# FlgD/Vpr Ig-like domain: minibinder design notes

The target is an FlgD/Vpr Ig-like domain-containing protein from a Marinimicrobia bacterium; the sequence here may be one domain of it. Everything below, structures and outcomes alike, is computed, and no assay has tested any of it.

Target sequence: MKRNDERQNFQFSSSPLTTDENIDQIPTRLAPEQNFPNPFNPVTTLRYTVPEKEIVNISVYDMRGKLVKTLVNSFQSSGKKTVHWNGTDSRDNTVSAGLYLYKINAGIFSQTKKMILLK

Starting design, a 64-residue minibinder: SNKLYRTIRSNIKELKQMEDKNPWVAMLAKALIEILYEKAPEDEEREELIKQLEELIKEFEAQQ

Structure prediction before any mutation:
Amino acid sequence: MKRNDERQNFQFSSSPLTTDENIDQIPTRLAPEQNFPNPFNPVTTLRYTVPEKEIVNISVYDMRGKLVKTLVNSFQSSGKKTVHWNGTDSRDNTVSAGLYLYKINAGIFSQTKKMILLK
Amino acid sequence: SNKLYRTIRSNIKELKQMEDKNPWVAMLAKALIEILYEKAPEDEEREELIKQLEELIKEFEAQQ
């Protein structure tokens, strides 16, 4: 008789812990937070949670919709993540003070948030 | 608040120049109003800027 992974395992006995309900996996989509500080000068922090490994893109746009800088474009493991923006474009030149958008894409998830840079 | 007001005033001018129907104009203007309420002191300049932004929103939405 094999009982290798028999749950009985020992104890999982299941019971009480329908902890699987409402646990990280179920409603867990990528969950970006508003940048902080906001307003900022010149650095702000973007925090987000990746529920399972996925390609994540985070890009900054100006008010006219022009891409300013891509901050993240890679496979990311699950977990809490942090990235910074220091108010520069892709050539490392400082950008003007003003309202900017950042867009987070991962799979079918897409969300746009706003931030304001002061100088 | 001087930096904030100068920045928002510049952004209002830029929004007015985006008259060819950027679908974001009203959303961007509302975002600036939220920032003014959250971060600016309650003075005449704040109220003037909010009024300008509200007029811009109404003009944009009237074109829809």

In the predicted complex, the starting design lays two of its three helices on the target. Most of the site is greasy strand surface: Leu99, Leu101, Ile116 and their neighbors. Loops holding Asn38, Pro39, Met63 and Arg64 border it, and Lys114 and Lys119 add positive charge.

From the binder's helix 1, Leu4 meets target Leu118, and Thr7 sits against Ala97, Gly98, Ile116 and Leu118. Glu14 forms a salt bridge with Arg64. From helix 2, Leu28, Leu32 and Ile35 cover Met63, Leu99, Leu101 and Ile116. Helix 3 makes no listed contact.

Each mutant below is built on the baseline, the best design so far. All edits are in the binder.

## 1. K3R, I35Y

Lys3, on helix 1, packs against the target's Lys119 and hydrogen-bonds to its backbone. Ile35, on helix 2, packs against the target's Ile116. K3R keeps the positive charge, while I35Y swaps a compact aliphatic for a large aromatic.

This mutant is predicted to weaken binding severely, so the baseline stays. The model finds no trustworthy placement for it, leaving no new contacts to read. Tyr35 may simply be too bulky beside Ile116, though the pair was not separated.

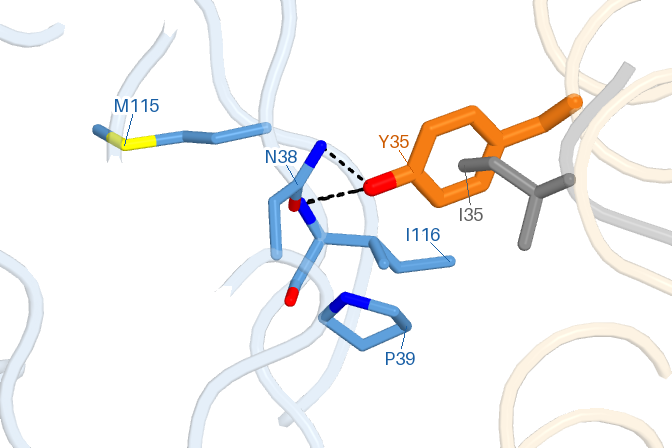
Close-up of I35Y near the target's Asn38, Pro39, Met115 and Ile116, with the old side chain gray, the new one orange and the target's residues blue. In every panel, a dashed line is a polar contact in that particular model; the text counts only contacts that most of the models share.

## 2. N11I, L28T

Asn11, mid-helix 1, packs against the target's Met63 and hydrogen-bonds to the backbone of Leu99. Leu28, on helix 2, covers Met63, Leu99 and Leu101. One edit adds grease and the other removes it.

Predicted affinity is lower, and the baseline is kept. Ile11 packs on Met63, Gly98 and Leu99, but the hydrogen bond is gone, and Thr28 only grazes Leu99 and Lys114. The smaller, more polar Thr probably covers this greasy patch less well.

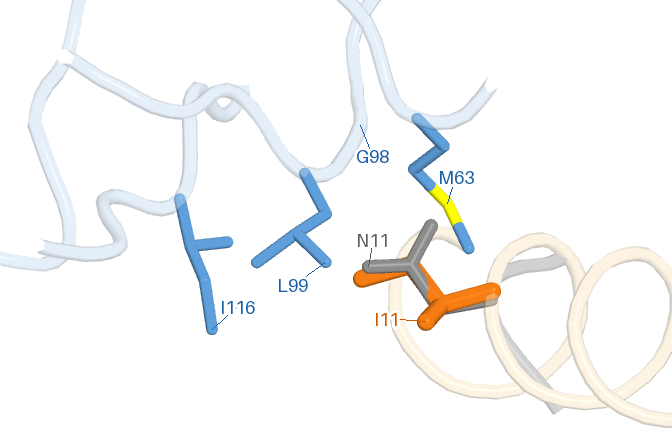
Close-up of N11I beside the target's Met63, Gly98, Leu99 and Ile116, with the old binder laid onto the new pose.

## 3. T7S, L32F

Thr7 touches the target's Ala97, Gly98, Ile116 and Leu118 from helix 1; Leu32 packs on Leu99 from helix 2. T7S trims a methyl group, and L32F adds a ring.

By the model, this mutant is far less likely to bind, and the baseline holds. Its pose is too uncertain to interpret. Both edits change size at buried contacts, which may upset the fit, but the contacts cannot say which matters more.

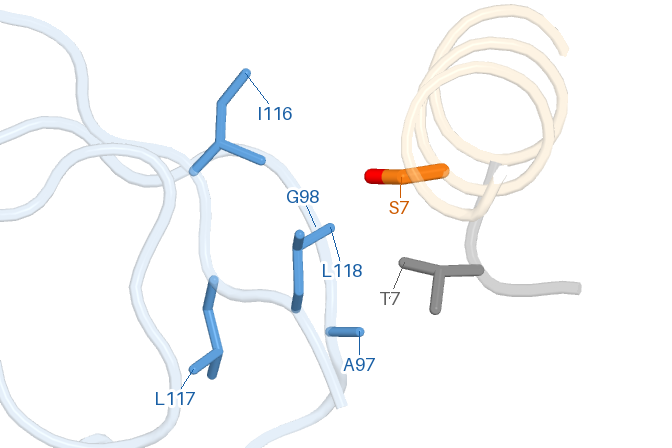
Close-up of T7S with the target's Ala97, Gly98, Ile116, Leu117 and Leu118.

## 4. L4G, L15Y, Q17Y, M18D

Leu4 packs on the target's Leu118, and Leu15 on Met63. Gln17 makes only slight contact with Arg64, while Met18, in the loop after helix 1, packs on that same arginine. The edits remove one side chain, enlarge two and place an acid at 18.

The set is predicted to be strongly harmful, and the baseline is unchanged. No reliable pose emerges. Gly4 has no side chain to offer Leu118 and also loosens a helix, a likely part of the cost, though four edits moved together.

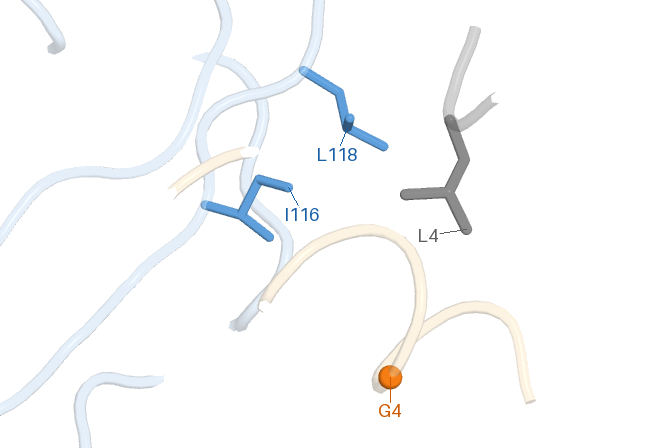
Close-up of L4G near the target's Ile116 and Leu118, with the variant laid onto the earlier design's pose.

## 5. T7W, E14I, A31Y, I35L

Thr7 lies against the target's Ala97, Gly98, Ile116 and Leu118. Glu14 packs on Met63 and salt-bridges Arg64. On helix 2, Ala31 touches Lys114 and Ile35 touches Ile116. Two edits bring in large aromatics, one removes a charge and one reshapes an aliphatic.

Predicted affinity is far lower, so the baseline remains. The complex is not placed with confidence. Losing the acid opposite Arg64 is one plausible cause among four edits.

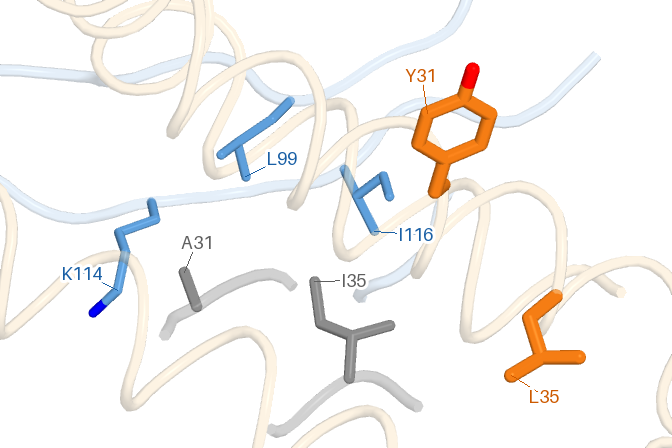
Close-up of A31Y and I35L near the target's Leu99, Lys114 and Ile116, with the variant laid onto the earlier design's pose.

## 6. Q17S, M18F, W24Y

Gln17 barely reaches the target's Arg64, and Met18 packs on it. Trp24, early in helix 2, has no steady target contact. The edits shorten a polar side chain, put an aromatic in the loop and exchange one aromatic for another.

This mutant is predicted to strengthen binding and becomes the new baseline. Ser17 hydrogen-bonds to Arg64, Phe18 packs on both Met63 and Arg64, and Tyr24 hydrogen-bonds to target Asn9 and packs on Phe10. The extra contacts probably help as a group; no single edit is isolated.

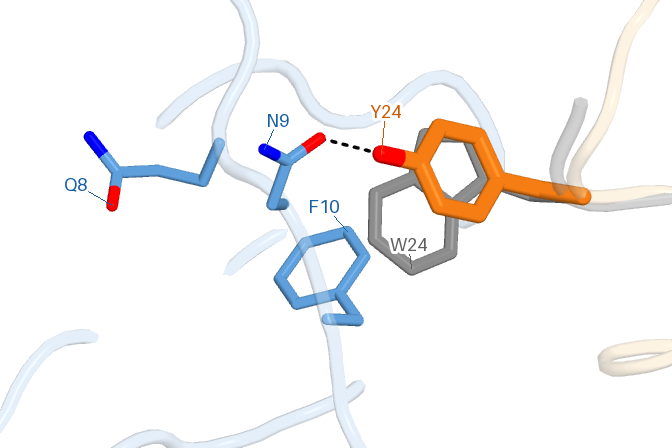
Close-up of W24Y with the target's Gln8, Asn9 and Phe10, with the old binder laid onto the new pose.

## 7. E14P, L15I, K21R, I35M

Glu14 packs on the target's Met63 and salt-bridges Arg64, with Leu15 also on Met63. Lys21 has no steady contact. Ile35 now packs on Lys114 as well as Ile116.

The mutant is predicted to be severely harmful, leaving the baseline in place. Its pose cannot be trusted. Proline fits poorly inside a helix and cannot replace the lost charge, so E14P is a reasonable suspect, but not a proven one.

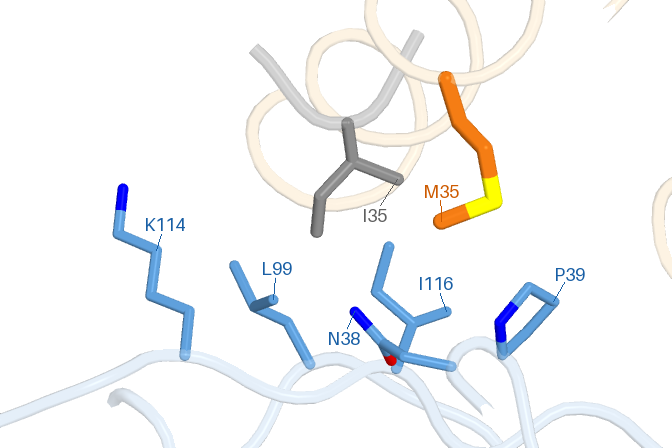
Close-up of I35M near the target's Asn38, Pro39, Leu99, Lys114 and Ile116.

## 8. K3Y, E19L

Lys3 packs on the target's Lys119 and hydrogen-bonds to its backbone. Glu19, in the loop, has no steady target contact. Both edits replace a charged residue with an uncharged one.

The model makes this mutant much less likely to bind, and the baseline stands. Again there is no dependable pose. Tyr3 lacks the flexible amine of Lys3, which may matter, yet the contacts do not settle the cause.

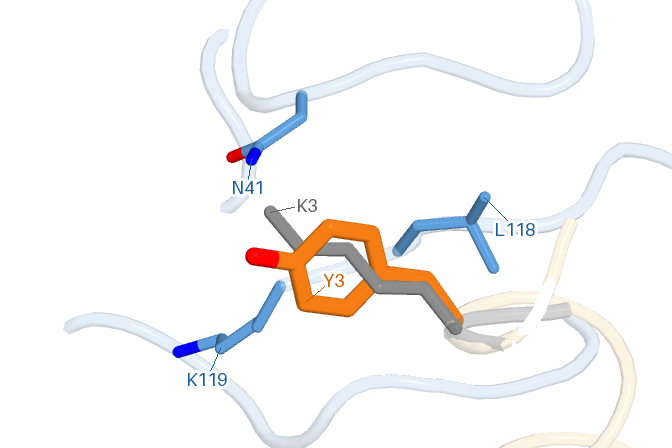
Close-up of K3Y beside the target's Asn41, Leu118 and Lys119, with the variant laid onto the earlier design's pose.

## 9. E14G, F18Y, E34M

Glu14 and Phe18 both engage the target's Met63 and Arg64, the former through a salt bridge to the arginine. Glu34, on helix 2, packs on Lys114 and forms a salt bridge with it.

Binding is predicted to weaken by a wide margin; the baseline does not move. No confident contacts remain to compare. Two acids that faced target cations are gone, and that loss of charge pairing is the likeliest reason.

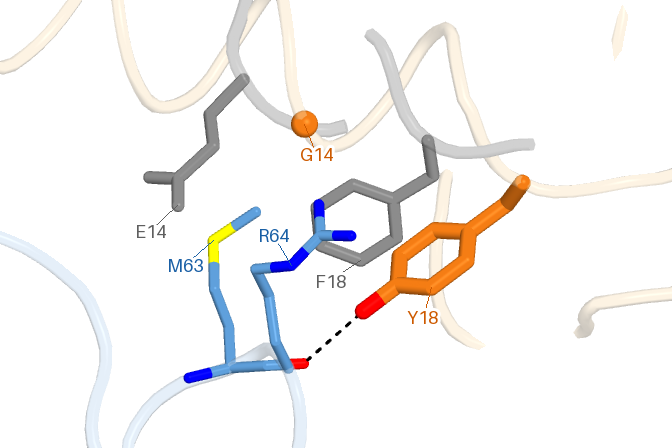
Close-up of F18Y and E14G with the target's Met63 and Arg64.

## 10. N22W, Y24A

Asn22, in the loop, makes faint contact with the target's Arg7. Tyr24 hydrogen-bonds to Asn9 and packs on Phe10. One edit adds a large aromatic, and the other cuts one down to a methyl group.

Predicted affinity is lower, and the baseline is retained. Trp22 packs on Arg64, but Ala24 touches nothing steadily, Ser17 loses its hydrogen bond to Arg64 and Phe18 loses Met63. The new aromatic contact apparently does not repay those losses.

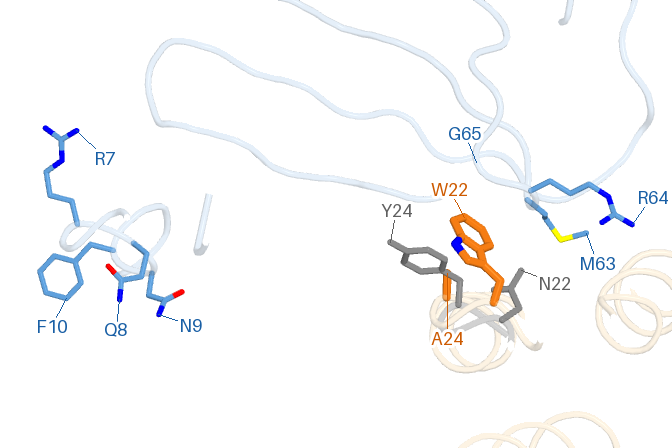
Close-up of N22W and Y24A with the target's Arg7, Gln8, Asn9, Phe10, Met63, Arg64 and Gly65.

## 11. P23A, A31F, K39A

Pro23, at the start of helix 2, has no steady target contact. Ala31 packs on the target's Lys114. Lys39, late in helix 2, packs on Pro39 and hydrogen-bonds to the backbone of Asn38.

The set is predicted to be very harmful, so the baseline carries on. The pose is unreliable. Ala39 cannot make the side-chain hydrogen bond that Lys39 made, a probable contributor alongside the bulky Phe31.

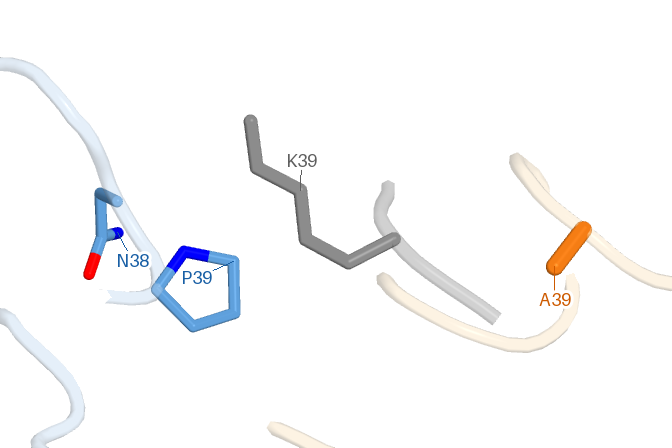
Close-up of K39A near the target's Asn38 and Pro39, with the variant laid onto the earlier design's pose.

## 12. A31M, I57V

Ala31 packs on the target's Lys114. Ile57, on helix 3, has no steady target contact. A31M extends a short side chain, while I57V trims one slightly.

This mutant is predicted to be helpful and replaces the baseline. Met31 reaches Leu99 and Leu101 as well as Lys114, although the binder's Met27 gives up its contact with target Phe12. Val57 still touches nothing, so the longer greasy side chain at 31 is the likelier source of the gain.

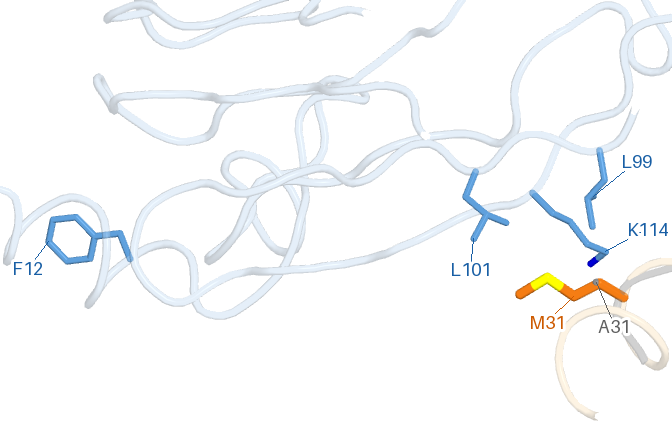
Close-up of A31M with the target's Phe12, Leu99, Leu101 and Lys114.

## 13. S17Q, F18M, Y24W

Ser17 hydrogen-bonds to the target's Arg64, and Phe18 packs on Met63 and Arg64. Tyr24 now packs on Met63 and hydrogen-bonds to its backbone.

The swap is predicted to be harmless, with affinity about level, and the baseline is kept. Gln17 and Trp24 have no steady target contact, and Met18 holds only Arg64. Why losing these contacts costs so little is not explained by the contacts themselves.

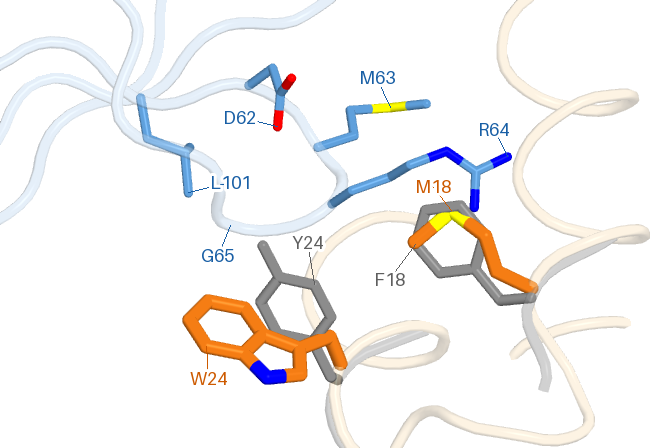
Close-up of F18M and Y24W with the target's Asp62, Met63, Arg64, Gly65 and Leu101.

## 14. N11S, P23A, V25T, M31Y

Asn11 packs on the target's Met63 and hydrogen-bonds to the backbone of Leu99. Pro23 and Val25 have no steady target contact. Met31 covers Leu99, Leu101 and Lys114.

Predicted affinity is higher, making this mutant the baseline. Tyr31 packs on Leu99, Lys114 and Ile116, and hydrogen-bonds to Asn38 and to the backbone of Lys114. Ser11 makes only light contact, Thr7 loses Ile116, and Glu34 loses Lys114. Tyr31 pairs an aromatic face with a polar hydroxyl, which probably outweighs those losses.

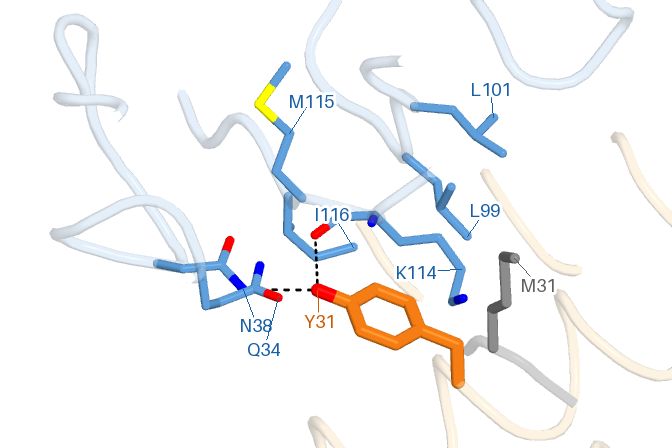
Close-up of M31Y with the target's Gln34, Asn38, Leu99, Leu101, Lys114, Met115 and Ile116.

## 15. E14L, Y31R

Glu14 packs on the target's Met63 and salt-bridges Arg64. Tyr31 packs on Leu99, Lys114 and Ile116, with hydrogen bonds to Asn38 and the backbone of Lys114.

This mutant is far less likely to bind, by the model, and the baseline stays. No firm pose is found. Arg31 would bring positive charge to Lys114 while Leu14 abandons Arg64, so poorer charge matching is a fair inference.

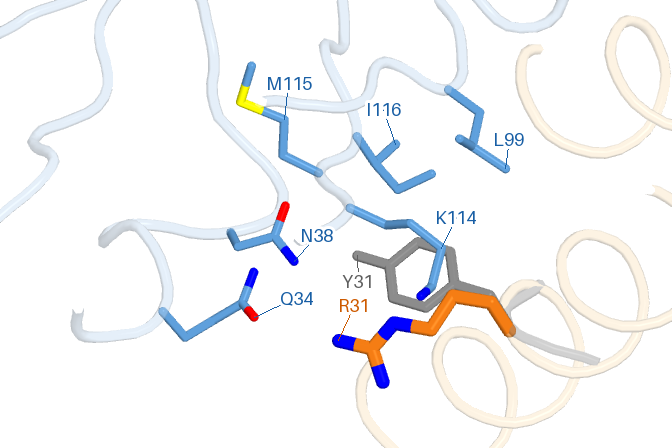
Close-up of Y31R near the target's Gln34, Asn38, Leu99, Lys114, Met115 and Ile116, with the variant laid onto the earlier design's pose.

## 16. E14Q, L28I, Y31F, K39E

Glu14 and Tyr31 hold the contacts just described. Leu28 packs on the target's Met63 and Leu99, while Lys39 packs on Pro39 and hydrogen-bonds to the backbone of Asn38.

Binding is predicted to weaken greatly, and the baseline survives. Gln14 keeps Met63 but loses the salt bridge. Phe31 packs on Leu101 and Lys114 without hydrogen bonds, and Glu39 keeps only Pro39. Ile28 actually adds Leu101. The shared loss of polar contacts is the probable reason.

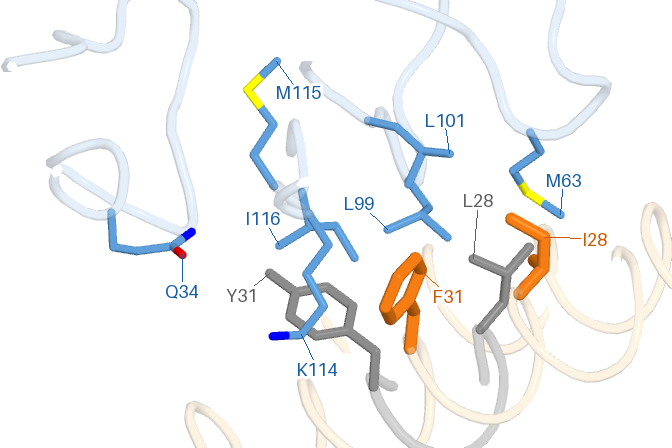
Close-up of Y31F and L28I with the target's Gln34, Met63, Leu99, Leu101, Lys114, Met115 and Ile116.

## 17. K3Y, E14Y, L15N, K39R

Lys3 packs on the target's Lys119. Glu14 salt-bridges Arg64 and shares Met63 with Leu15. Lys39 packs on Pro39 and hydrogen-bonds to the backbone of Asn38.

The combination is predicted to be deeply harmful; the baseline is untouched. It yields no usable pose. Tyr14 cannot supply the negative charge, and Asn15 is a polar stand-in for a greasy residue, so both may contribute.

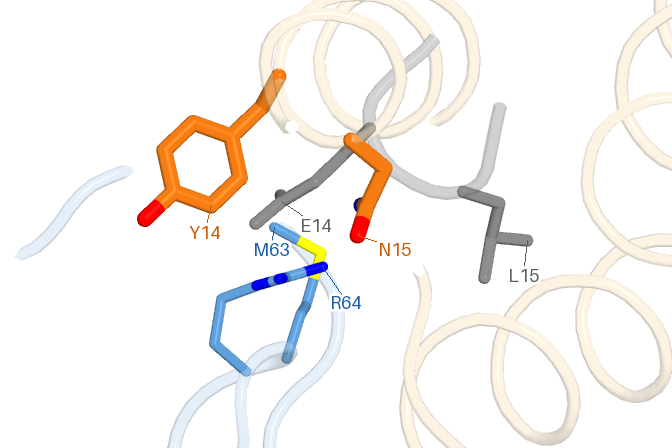
Close-up of E14Y and L15N with the target's Met63 and Arg64.

## 18. L4Y, E14D, F18K, L32I

Leu4 packs on the target's Leu118 and Leu32 on Leu99. Glu14 salt-bridges Arg64 and packs on Met63, which Phe18 also covers along with Arg64.

Predicted affinity is much lower, and the baseline stays. The placement is not credible enough to read. Lys18 would set a positive charge near Arg64, a likely penalty, while Asp14 keeps the acid on a shorter side chain.

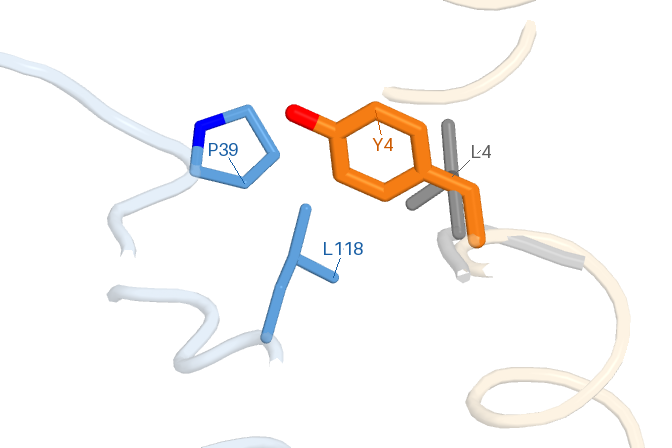
Close-up of L4Y near the target's Pro39 and Leu118, with the variant laid onto the earlier design's pose.

## The final design

The best design is the mutant from section 14. Compared with the start, it carries N11S, Q17S, M18F, P23A, W24Y, V25T, A31Y and I57V. It is predicted to bind far more strongly than the starting design, with a confident modelled interface.

Final sequence: SNKLYRTIRSSIKELKSFEDKNAYTAMLAKYLIEILYEKAPEDEEREELIKQLEELVKEFEAQQ

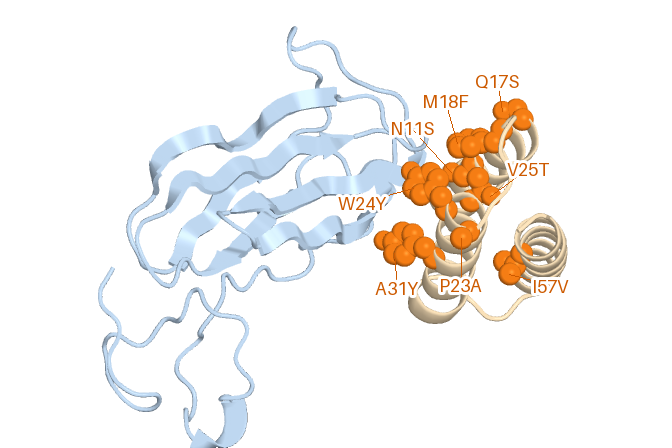
The whole final complex, with the target pale blue, the binder pale orange and the side chains that differ from the start shown as orange spheres.

## What this target wants from a binder

The predictions favor a greasy core with charged and polar contacts around it. Leu4, Leu15, Leu28, Leu32 and Ile35 cover the target's Leu118, Met63, Leu99 and Ile116. Every mutant that changes one of them is predicted to do worse, even with similar aliphatics, so keeping them is the cautious choice. Thr7 belongs with them: both a smaller and a larger replacement appear in failing sets.

At position 14, the predictions favor Glu, facing Arg64. Seven replacements, including Gln and Asp, all sit in mutants with large predicted losses. Lys3 and Lys39 likewise look worth keeping, since even Arg at either position appears only in failing sets. None of these edits was tried alone, so the individual costs remain uncertain.

Position 31 rewards reach. Met and then Tyr accompany predicted gains over Ala, and Tyr combines packing with hydrogen bonds. Yet Tyr also appears in an early failing set, and Phe and Arg appear only in failing ones, so the surroundings matter.

Near Arg64, Phe18 is favored, with Met about as good in company; Lys18 and Tyr18 occur only in losing sets. Position 24 seems to want an aromatic, as Tyr and Trp are predicted to be similar while Ala accompanies a loss. Position 11 tolerates Ser in a winning set.

What to avoid, on these predictions, is removing the acid opposite Arg64, adding positive charge beside Arg64 or Lys114, and reshaping the greasy core.